Student: An arginine on the target stands out, with binder phenylalanines lying against it. It belongs to a helical site on a DUF4168 domain-containing protein from Croceimicrobium, and the binder is a 64-residue minibinder.

Target: MRNFLLLLFVLPFWAQAQNSEAYSDKDLQNYLALSKAINEARREAADYAHRMQAELQISDEQMGQTMAALKERGSWEALRPDLDSNFAERFNELMTYRATLKERLKENLQKELSALGWSDDFYQHLVLTIQADPKLQERLIQVSKTEEQSE

Starting binder: MKEIKRKVWDSYSEEEKKEYLAAFFLYFDGSEAYIGFDEEDIDEYIDELVIFAIDYRILKAIKA

Predicted starting complex, target first:
């Protein structure tokens, strides 16, 4: 009688990594901290980009119109001759600055993952598993409420 | 993994996609700047965009 329950559920460790129970509450706590840090960094970068846009005297309307024109023409080289030269220089400076911010966001993510000991594959599988699993989402919400009370 | 992310993106409604693109690129409320994005543009950003969209949805759900 002692061992029939044990026969039912001995799974290899790595097989369990494919479902919601493969992730500890610590993994979920780390994910929340990481997600919060990534979102804060992205918002900060966006604020820098919008301040630079304002300093370069590029309105949101001009930004939208120029992006649409760029898409229609297929390249910056094709579009630039049709723009006022002063505006073209300011727009190019803005886009170069935004590209720099994007590079910094990628570097920041890699730094944060390295600090956790997480590979890029581990992080991406965790995110996609959270997306696909309502029970893991409920656990994540519960962990977030506990963490909010402690913070 | 790109195929899975594309499936997730394609599962969003048009209204959700608009919201996520605007938030991802931080355009002002009601901007139509995303209208210039086609499938090739989405492919360029798909890895970052879908992770952002999932995180964005989760953070909205947690926000009381």
């Amino acid at each position: 009688m002692r061992n029939f329950l044990l026969l039912l559920f001995v799974l290899p460790f790595w097989a369990q990594a494919q479902n919601s129970e493969a992730y500890s509450d610590k993994d979920l706590q780390n994910y929340l901290a990481l997600s919060k840090a990534i979102n804060e960094a992205r918002r900060e970068a966006a604020d820098y980009a919008h301040r630079m846009q304002a300093e370069l005297q590029i309105s949101d309307e001009q930004m939208g119109q120029t992006m649409a024109a760029l898409k229609e023409r297929g390249s910056w080289e094709a579009l630039r001759p049709d723009l006022d030269s002063n505006f073209a220089e300011r727009f190019n400076e803005l886009m170069t600055y935004r590209a720099t911010l994007k590079e910094r966001l990628k570097e920041n993510l890699q730094k944060e993952l390295s600090a956790l000991g997480w590979s890029d594959d581990f992080y991406q599988h965790l995110v996609l598993t959270i997306q696909a699993d309502p029970k893991l989402q409920e656990r994540l919400i519960q962990v977030s409420k506990t963490e909010e009370q402690s913070e | 993994m790109k195929e899975i992310k594309r499936k997730v993106w394609d599962s969003y409604s048009e209204e959700e996609k608009k919201e996520y693109l605007a938030a991802f690129f931080l355009y002002f409320d009601g901007s139509e700047a995303y209208i210039g994005f086609d499938e090739e543009d989405i492919d360029e950003y798909i890895d970052e965009l879908v992770i952002f969209a999932i995180d964005y949805r989760i953070l909205k759900a947690i926000k009381a």

Tutor: That is target R42. All structures and shifts in binding here are computed, with no measurement to confirm them. Each step changes the baseline, the best binder so far.

Student: First is I54Q/I62T. In the binder's third helix, I54 rests on target V127 and Q131, and I62 on S144. Real talk, is this bad news for binding?

Tutor: Yes, predicted binding suffers badly, and no reliable placement emerges. Both changes add polarity to the helix's contact face, which probably needs nonpolar side chains.

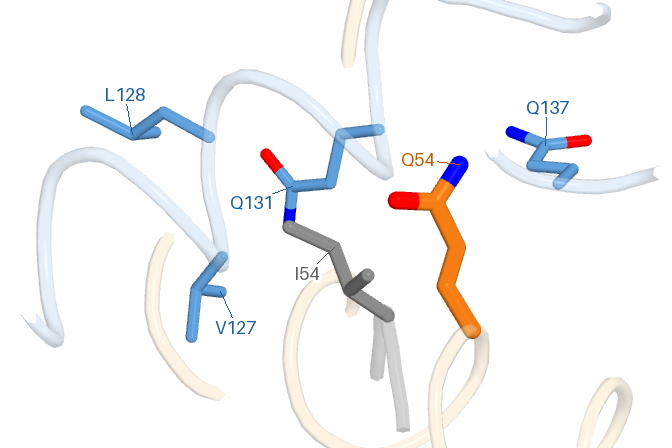
Binder I54Q near target V127, L128 and Q131, with the old side chain gray, the new one orange and target residues blue. Dashes in these pictures mark polar contacts in a single prediction; the text goes by what most predictions agree on, which may be fewer bonds.

Student: Next is S31F/Y56L. Neither loop S31 nor helical Y56 steadily touches the target. How does the variant fare?

Tutor: It fares better in the prediction and becomes the baseline. Binder F31 lies against target M63, G64 and M67, while L56 only grazes N39. Methionines suit an aromatic ring and glycine leaves it room, though neither change is isolated.

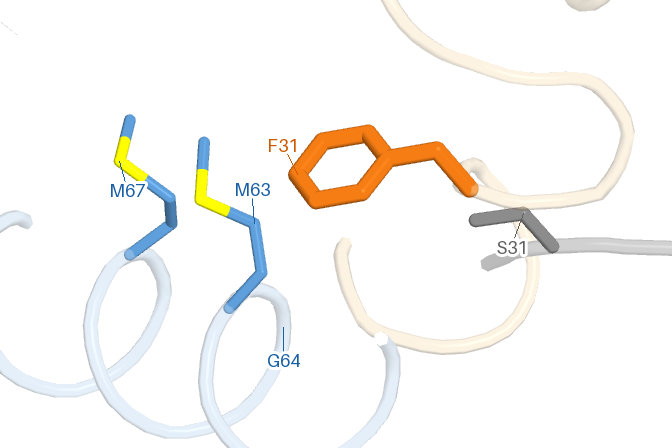
Binder S31F beside target M63, G64 and M67.

Student: In F28A/I54V, loop F28 starts against target H50, D60 and M63, and I54 against V127 and Q131. Is it worth pursuing?

Tutor: Not for binding, which is predicted to stay about level, so the baseline stands. Binder A28 has no lasting contact, while V54 keeps the same partners. The ring seems dispensable, and valine appears large enough.

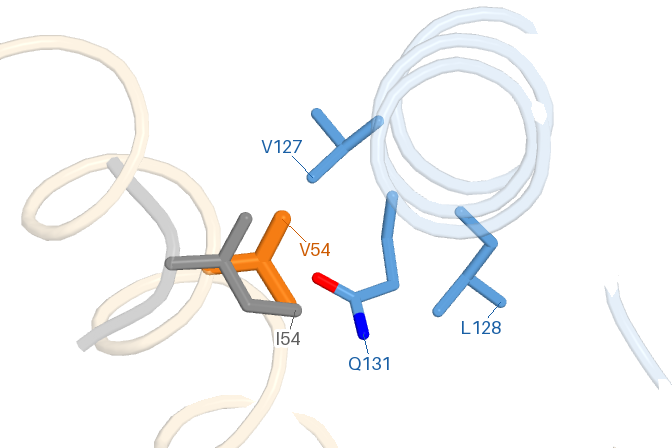
Binder I54V beside target V127, L128 and Q131.

Student: F28Y/D38W changes that same ring and loop D38, which forms a salt bridge with target K71. Is it predicted to strengthen or weaken binding?

Tutor: To weaken it greatly. Binder Y28 retains only target D60, and W38 finds no stable partner. Losing the charge pair is a plausible cause, though the tyrosine may contribute.

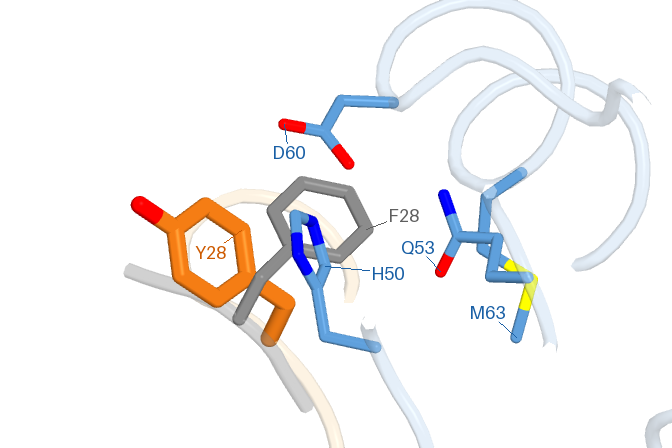
Binder F28Y near target H50, D60 and M63.

Student: For I51M/L59Q, helical I51 sits among target Y123, Q124, V127 and L128, and L59 against S35, K36 and N39. Say what this does to the interaction.

Tutor: It loosens the modelled interaction sharply, leaving the binder's position uncertain. Flexible methionine and polar glutamine may fit these surfaces less snugly than the branched hydrocarbons they replace.

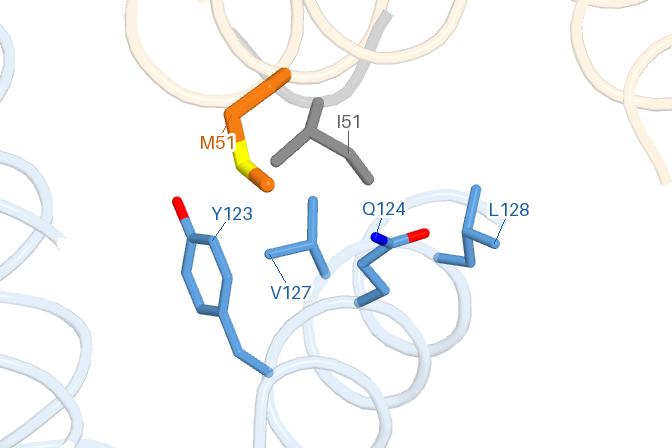
Binder I51M, laid onto the earlier pose, near target Y123, V127 and L128.

Student: Then K5L/L56I. First-helix K5 hydrogen-bonds to target Q124 and leans on L128, while L56 brushes N39. Is that bad news?

Tutor: Yes, predicted binding falls steeply, with no trustworthy docking. Leucine cannot make lysine's side-chain hydrogen bond, and isoleucine suits helices less than leucine does. Either could matter.

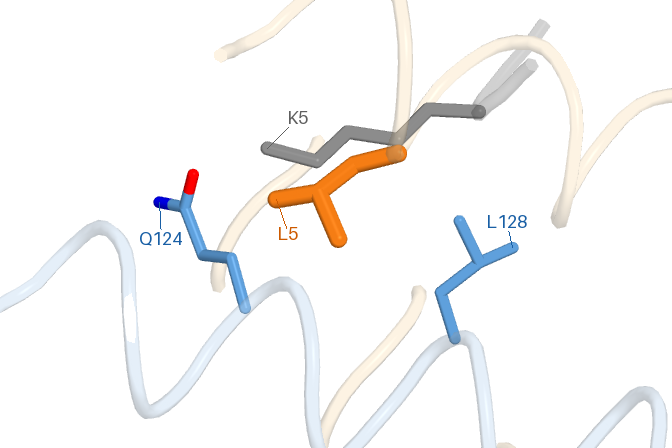
Binder K5L beside target Q124 and L128.

Student: L56V/L59F alters the light touch of L56 on target N39 and the seat of L59 on S35, K36 and N39. How does it compare?

Tutor: It fares worse in the model. Binder V56 loses contact, F59 reaches target L32 while leaving N39, and the binder shifts, giving up backbone hydrogen bonds to R42 and R98. The bulkier ring may force that move.

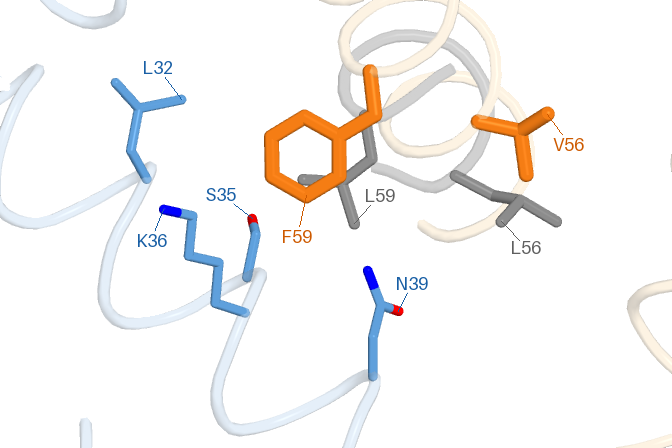
Binder L56V/L59F near target L32, S35, K36 and N39.

Student: What about L26V/F31G? Loop L26 nestles among target R42, A45, A46, K102 and L105, its backbone bonded to R98, and F31 covers M63, G64 and M67. Worth pursuing?

Tutor: No, it is predicted to bind far worse. Binder V26 only skims target A46, G31 holds nothing, and the pose moves. Shrinking both side chains probably removes much of the loop's hydrophobic grip.

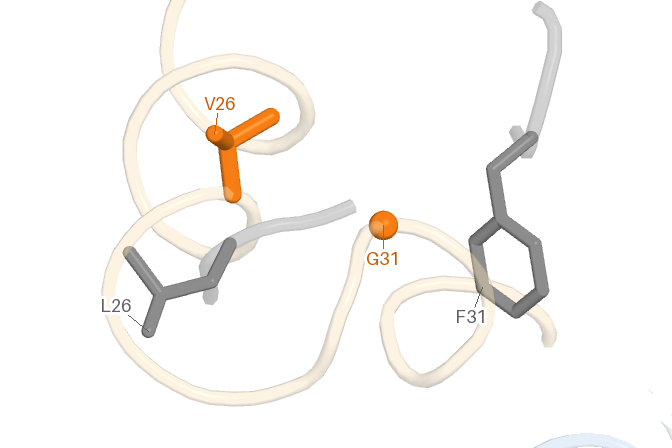
Binder L26V/F31G, with the old binder laid onto the new pose and no target residue close enough to draw.

Student: In M1L/I35V, terminal M1 touches target L128, and loop I35 touches M67 and A68. Stronger or weaker?

Tutor: Much weaker, by prediction. Binder L1 moves to target H125, V35 just reaches K71, and the backbone bond from binder F25 to target R98 disappears. Valine may be too short to steady the loop, though the contacts hardly explain so large a drop.

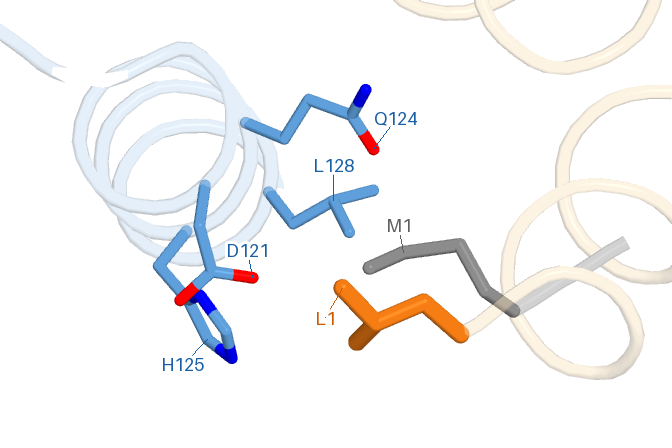
Binder M1L near target Q124, H125 and L128.

Student: Now V8L/I54V. First-helix V8 meets target Q131, and I54 meets V127 and Q131. What happens to the interaction?

Tutor: It loosens drastically in the prediction, with no dependable arrangement. Since I54V is tolerated alongside F28A, suspicion falls on L8, which may crowd the space by target Q131.

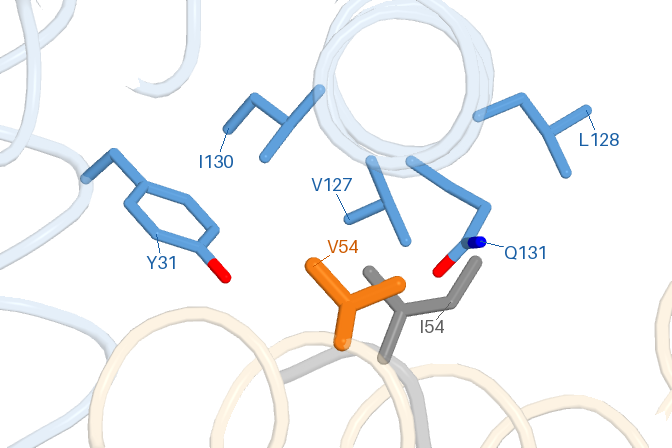
Binder I54V near target V127, I130 and Q131.

Student: F28A/E39D removes the ring from target H50, D60 and M63 and shortens helical E39, which has no regular partner. Bad news?

Tutor: No, good news: predicted binding rises, and this is the new baseline. Binder A28 grazes target H50, D39 stays out of contact, and the backbone of binder F24 bonds to target K102. That bond also appears with F28A/I54V, which brings no gain, so the contacts leave the improvement unexplained.

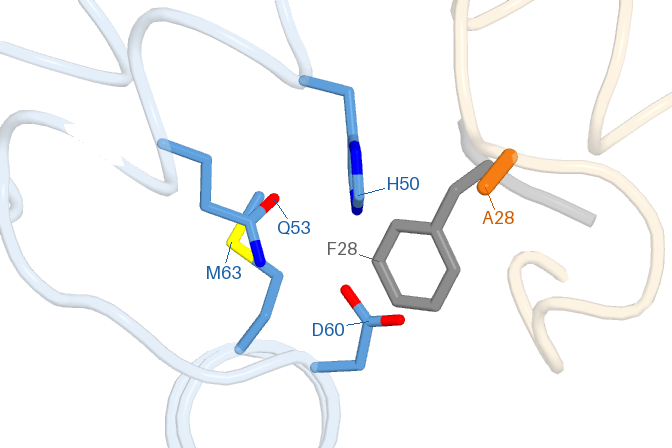
Binder F28A near target H50, D60 and M63.

Student: With D41Y/I58F, helical D41 starts paired with target K71, and I58 against Y31 and I130. How does it fare?

Tutor: Far worse, as modelled. Binder Y41 lacks a steady partner, and F58 moves over to target L32, L140 and I141. This second setback on removing an acid from K71 suggests those salt bridges matter, although the ring at 58 could also be responsible.

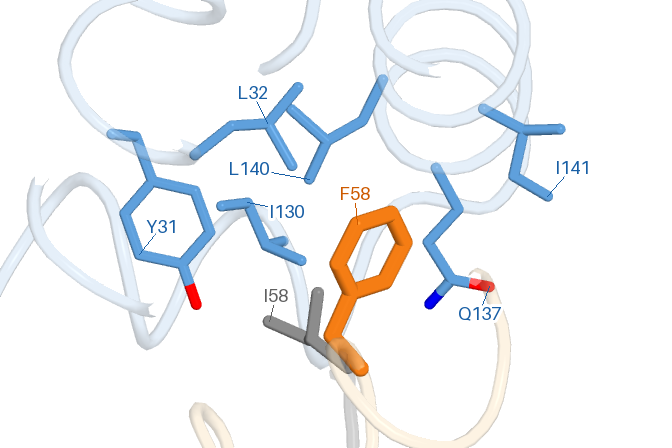
Binder I58F near target Y31, L32, I130 and L140.

Student: In I54V/D55H, I54 lies on target V127 and Q131, while neighboring D55 hydrogen-bonds to Y31 and Y123. Worth pursuing?

Tutor: Yes, it is predicted to bind better and takes over as baseline. Binder V54 keeps its partners. H55 preserves those hydrogen bonds, adds one to target S35 and presses against L34 and I38. Histidine probably fills this partly nonpolar pocket more fully, though valine may help too.

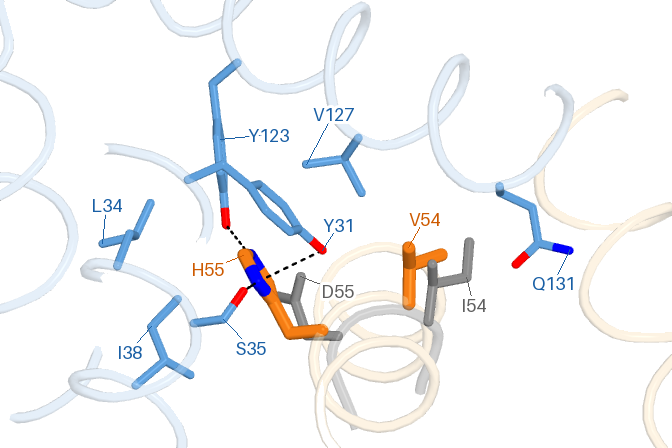
Binder I54V/D55H near target Y31, S35, I38, Y123 and V127.

Student: F52L/H55M replaces helical F52, lying on target I38 and R42, and that hydrogen-bonded histidine. Stronger or weaker?

Tutor: Predicted to be stronger, so both changes carry forward. Binder L52 only brushes target R42, and M55 settles against S35, I38 and N39. Binder V54 also reaches target I130, and binder E48 pairs with target K102. The hydrogen bonds at 55 seem dispensable, perhaps because methionine is cheaper to bury.

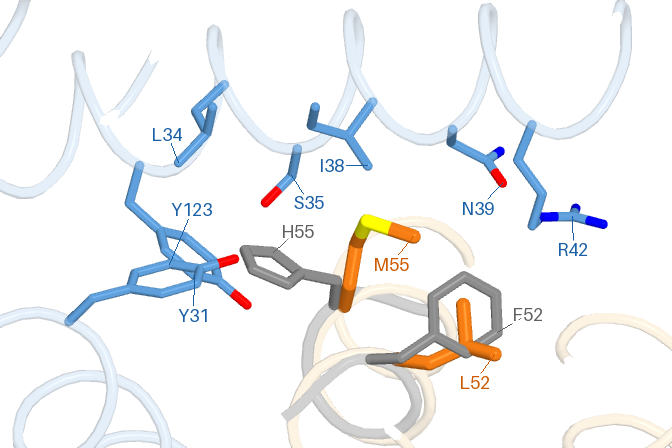
Binder F52L/H55M near target S35, I38, N39 and R42.

Student: For A23Q/M55T, second-helix A23 touches target R42, and M55 touches S35, I38 and N39. What does that do?

Tutor: Nothing notable; the predicted interaction holds and the baseline stays. Binder Q23 gains a hydrogen bond to target R42, while T55 keeps only S35. A gain may offset a loss, or neither may matter much.

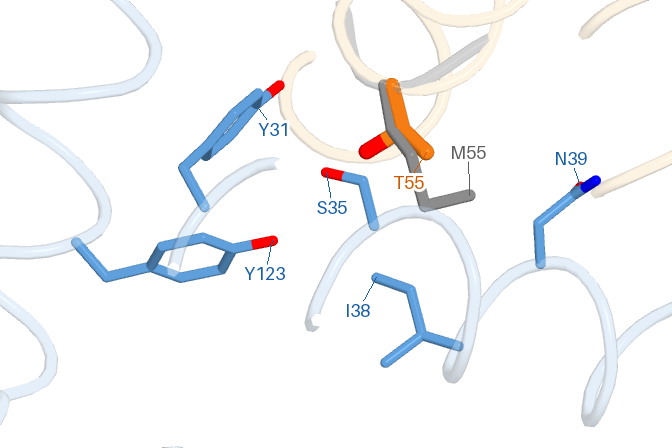
Binder M55T near target S35, I38 and N39.

Student: Take L26W/V54E. L26 sits among target A45, A46, K102 and L105, with its backbone bonded to R98, and V54 meets V127, I130 and Q131. Bad news?

Tutor: Yes, computed binding suffers. Binder W26 extends to target A49 and L101, but its backbone bond switches from R98 to H50. E54 loses I130, and binder Y12 loses its hydrogen bond to target Q131. A charge beside V127 is probably costly, and tryptophan may distort the loop.

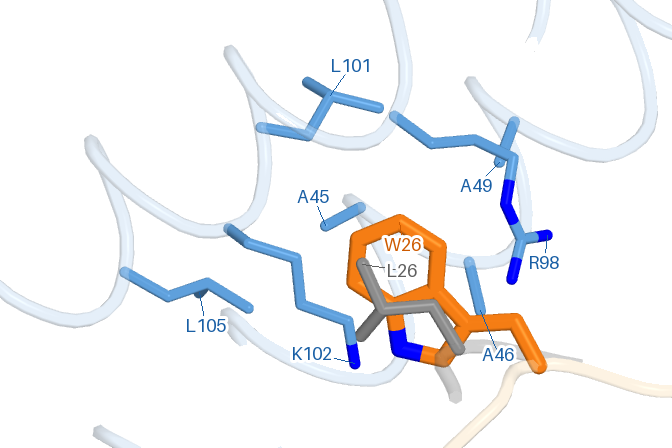
Binder L26W among target A45, A46, A49, L101 and L105.

Student: In D29W/I58R, loop D29 has a salt bridge to target R43, and I58 lies against I130 and L140. How does it compare?

Tutor: It fares far worse in the prediction, and no convincing complex forms. Breaking a charge pair and pushing arginine into a hydrophobic patch are both plausible causes.

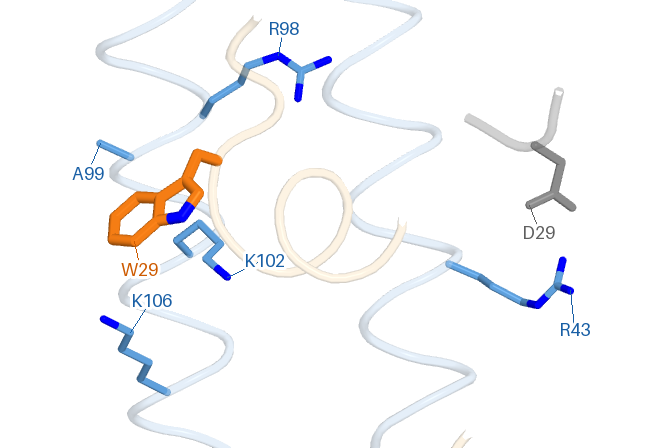
Binder D29W, laid onto the earlier pose, near target R43, R98 and K102.

Student: And A33Q/Y34I? In the loop, A33 has no consistent contact, while Y34 rests on target A68 and K71. Worth pursuing?

Tutor: No, it is expected to bind much worse. Both new side chains merely skim target M67, and the binder shifts. The flat tyrosine may brace the loop in a way isoleucine cannot, though Q33 could also disturb it.

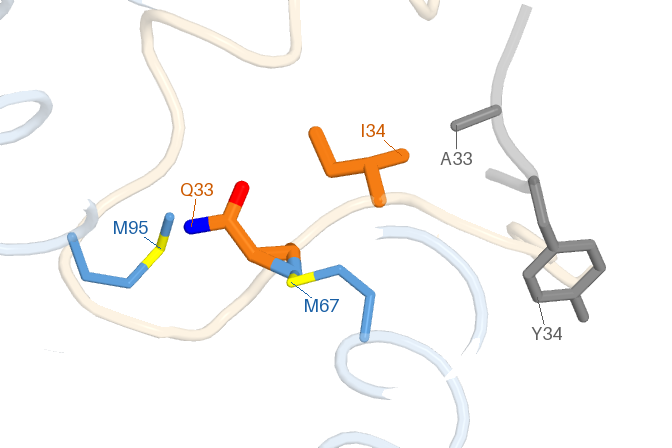
Binder A33Q/Y34I near target M67 and M95, with the old binder laid onto the new pose.

Student: Which design comes out best, then?

Tutor: The baseline reached with F52L/H55M. It carries F28A/S31F/E39D/F52L/I54V/D55M/Y56L relative to the start and is predicted to bind far better, with a confidently modelled interface.

Final binder: MKEIKRKVWDSYSEEEKKEYLAAFFLYADGFEAYIGFDDEDIDEYIDELVILAVMLRILKAIKA

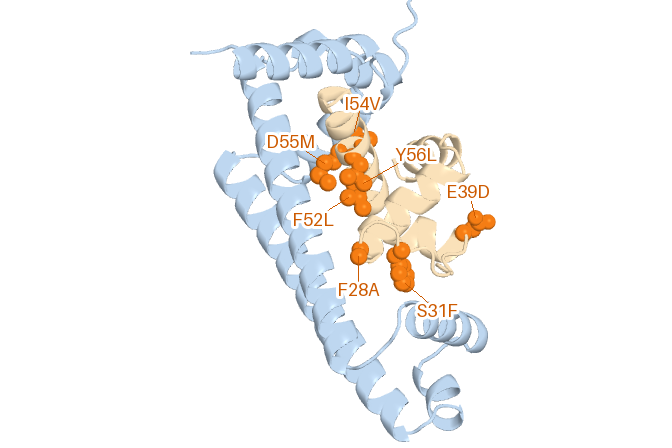
The final complex, with the target pale blue, the binder pale orange and side chains that differ from the start as orange spheres.

Student: So what does this target want?

Tutor: The predictions favor a mostly aliphatic face on the binder's third helix: I51 and valine or isoleucine at 54 against target V127, I58 against I130 and L140, L59 by S35 and N39, and I62 by L32 and S144. Position 55 is more accommodating, with methionine in the best design. In the loop, they favor L26 by target A45, A46 and L105, F31 by M63, and Y34 by A68 and K71. Binder acids should face the target's positive charges: D29 toward R43, D38 and D41 toward K71, and E48 toward K102 and K106. The first helix does best keeping K5 and a compact V8.

Because changes come in pairs, individual blame remains an inference. Still, the predictions argue against polar or charged residues at 54 and 58, rings at 58 and 59, shrinking the loop's hydrophobic anchors, and trading salt-bridging acids for aromatics.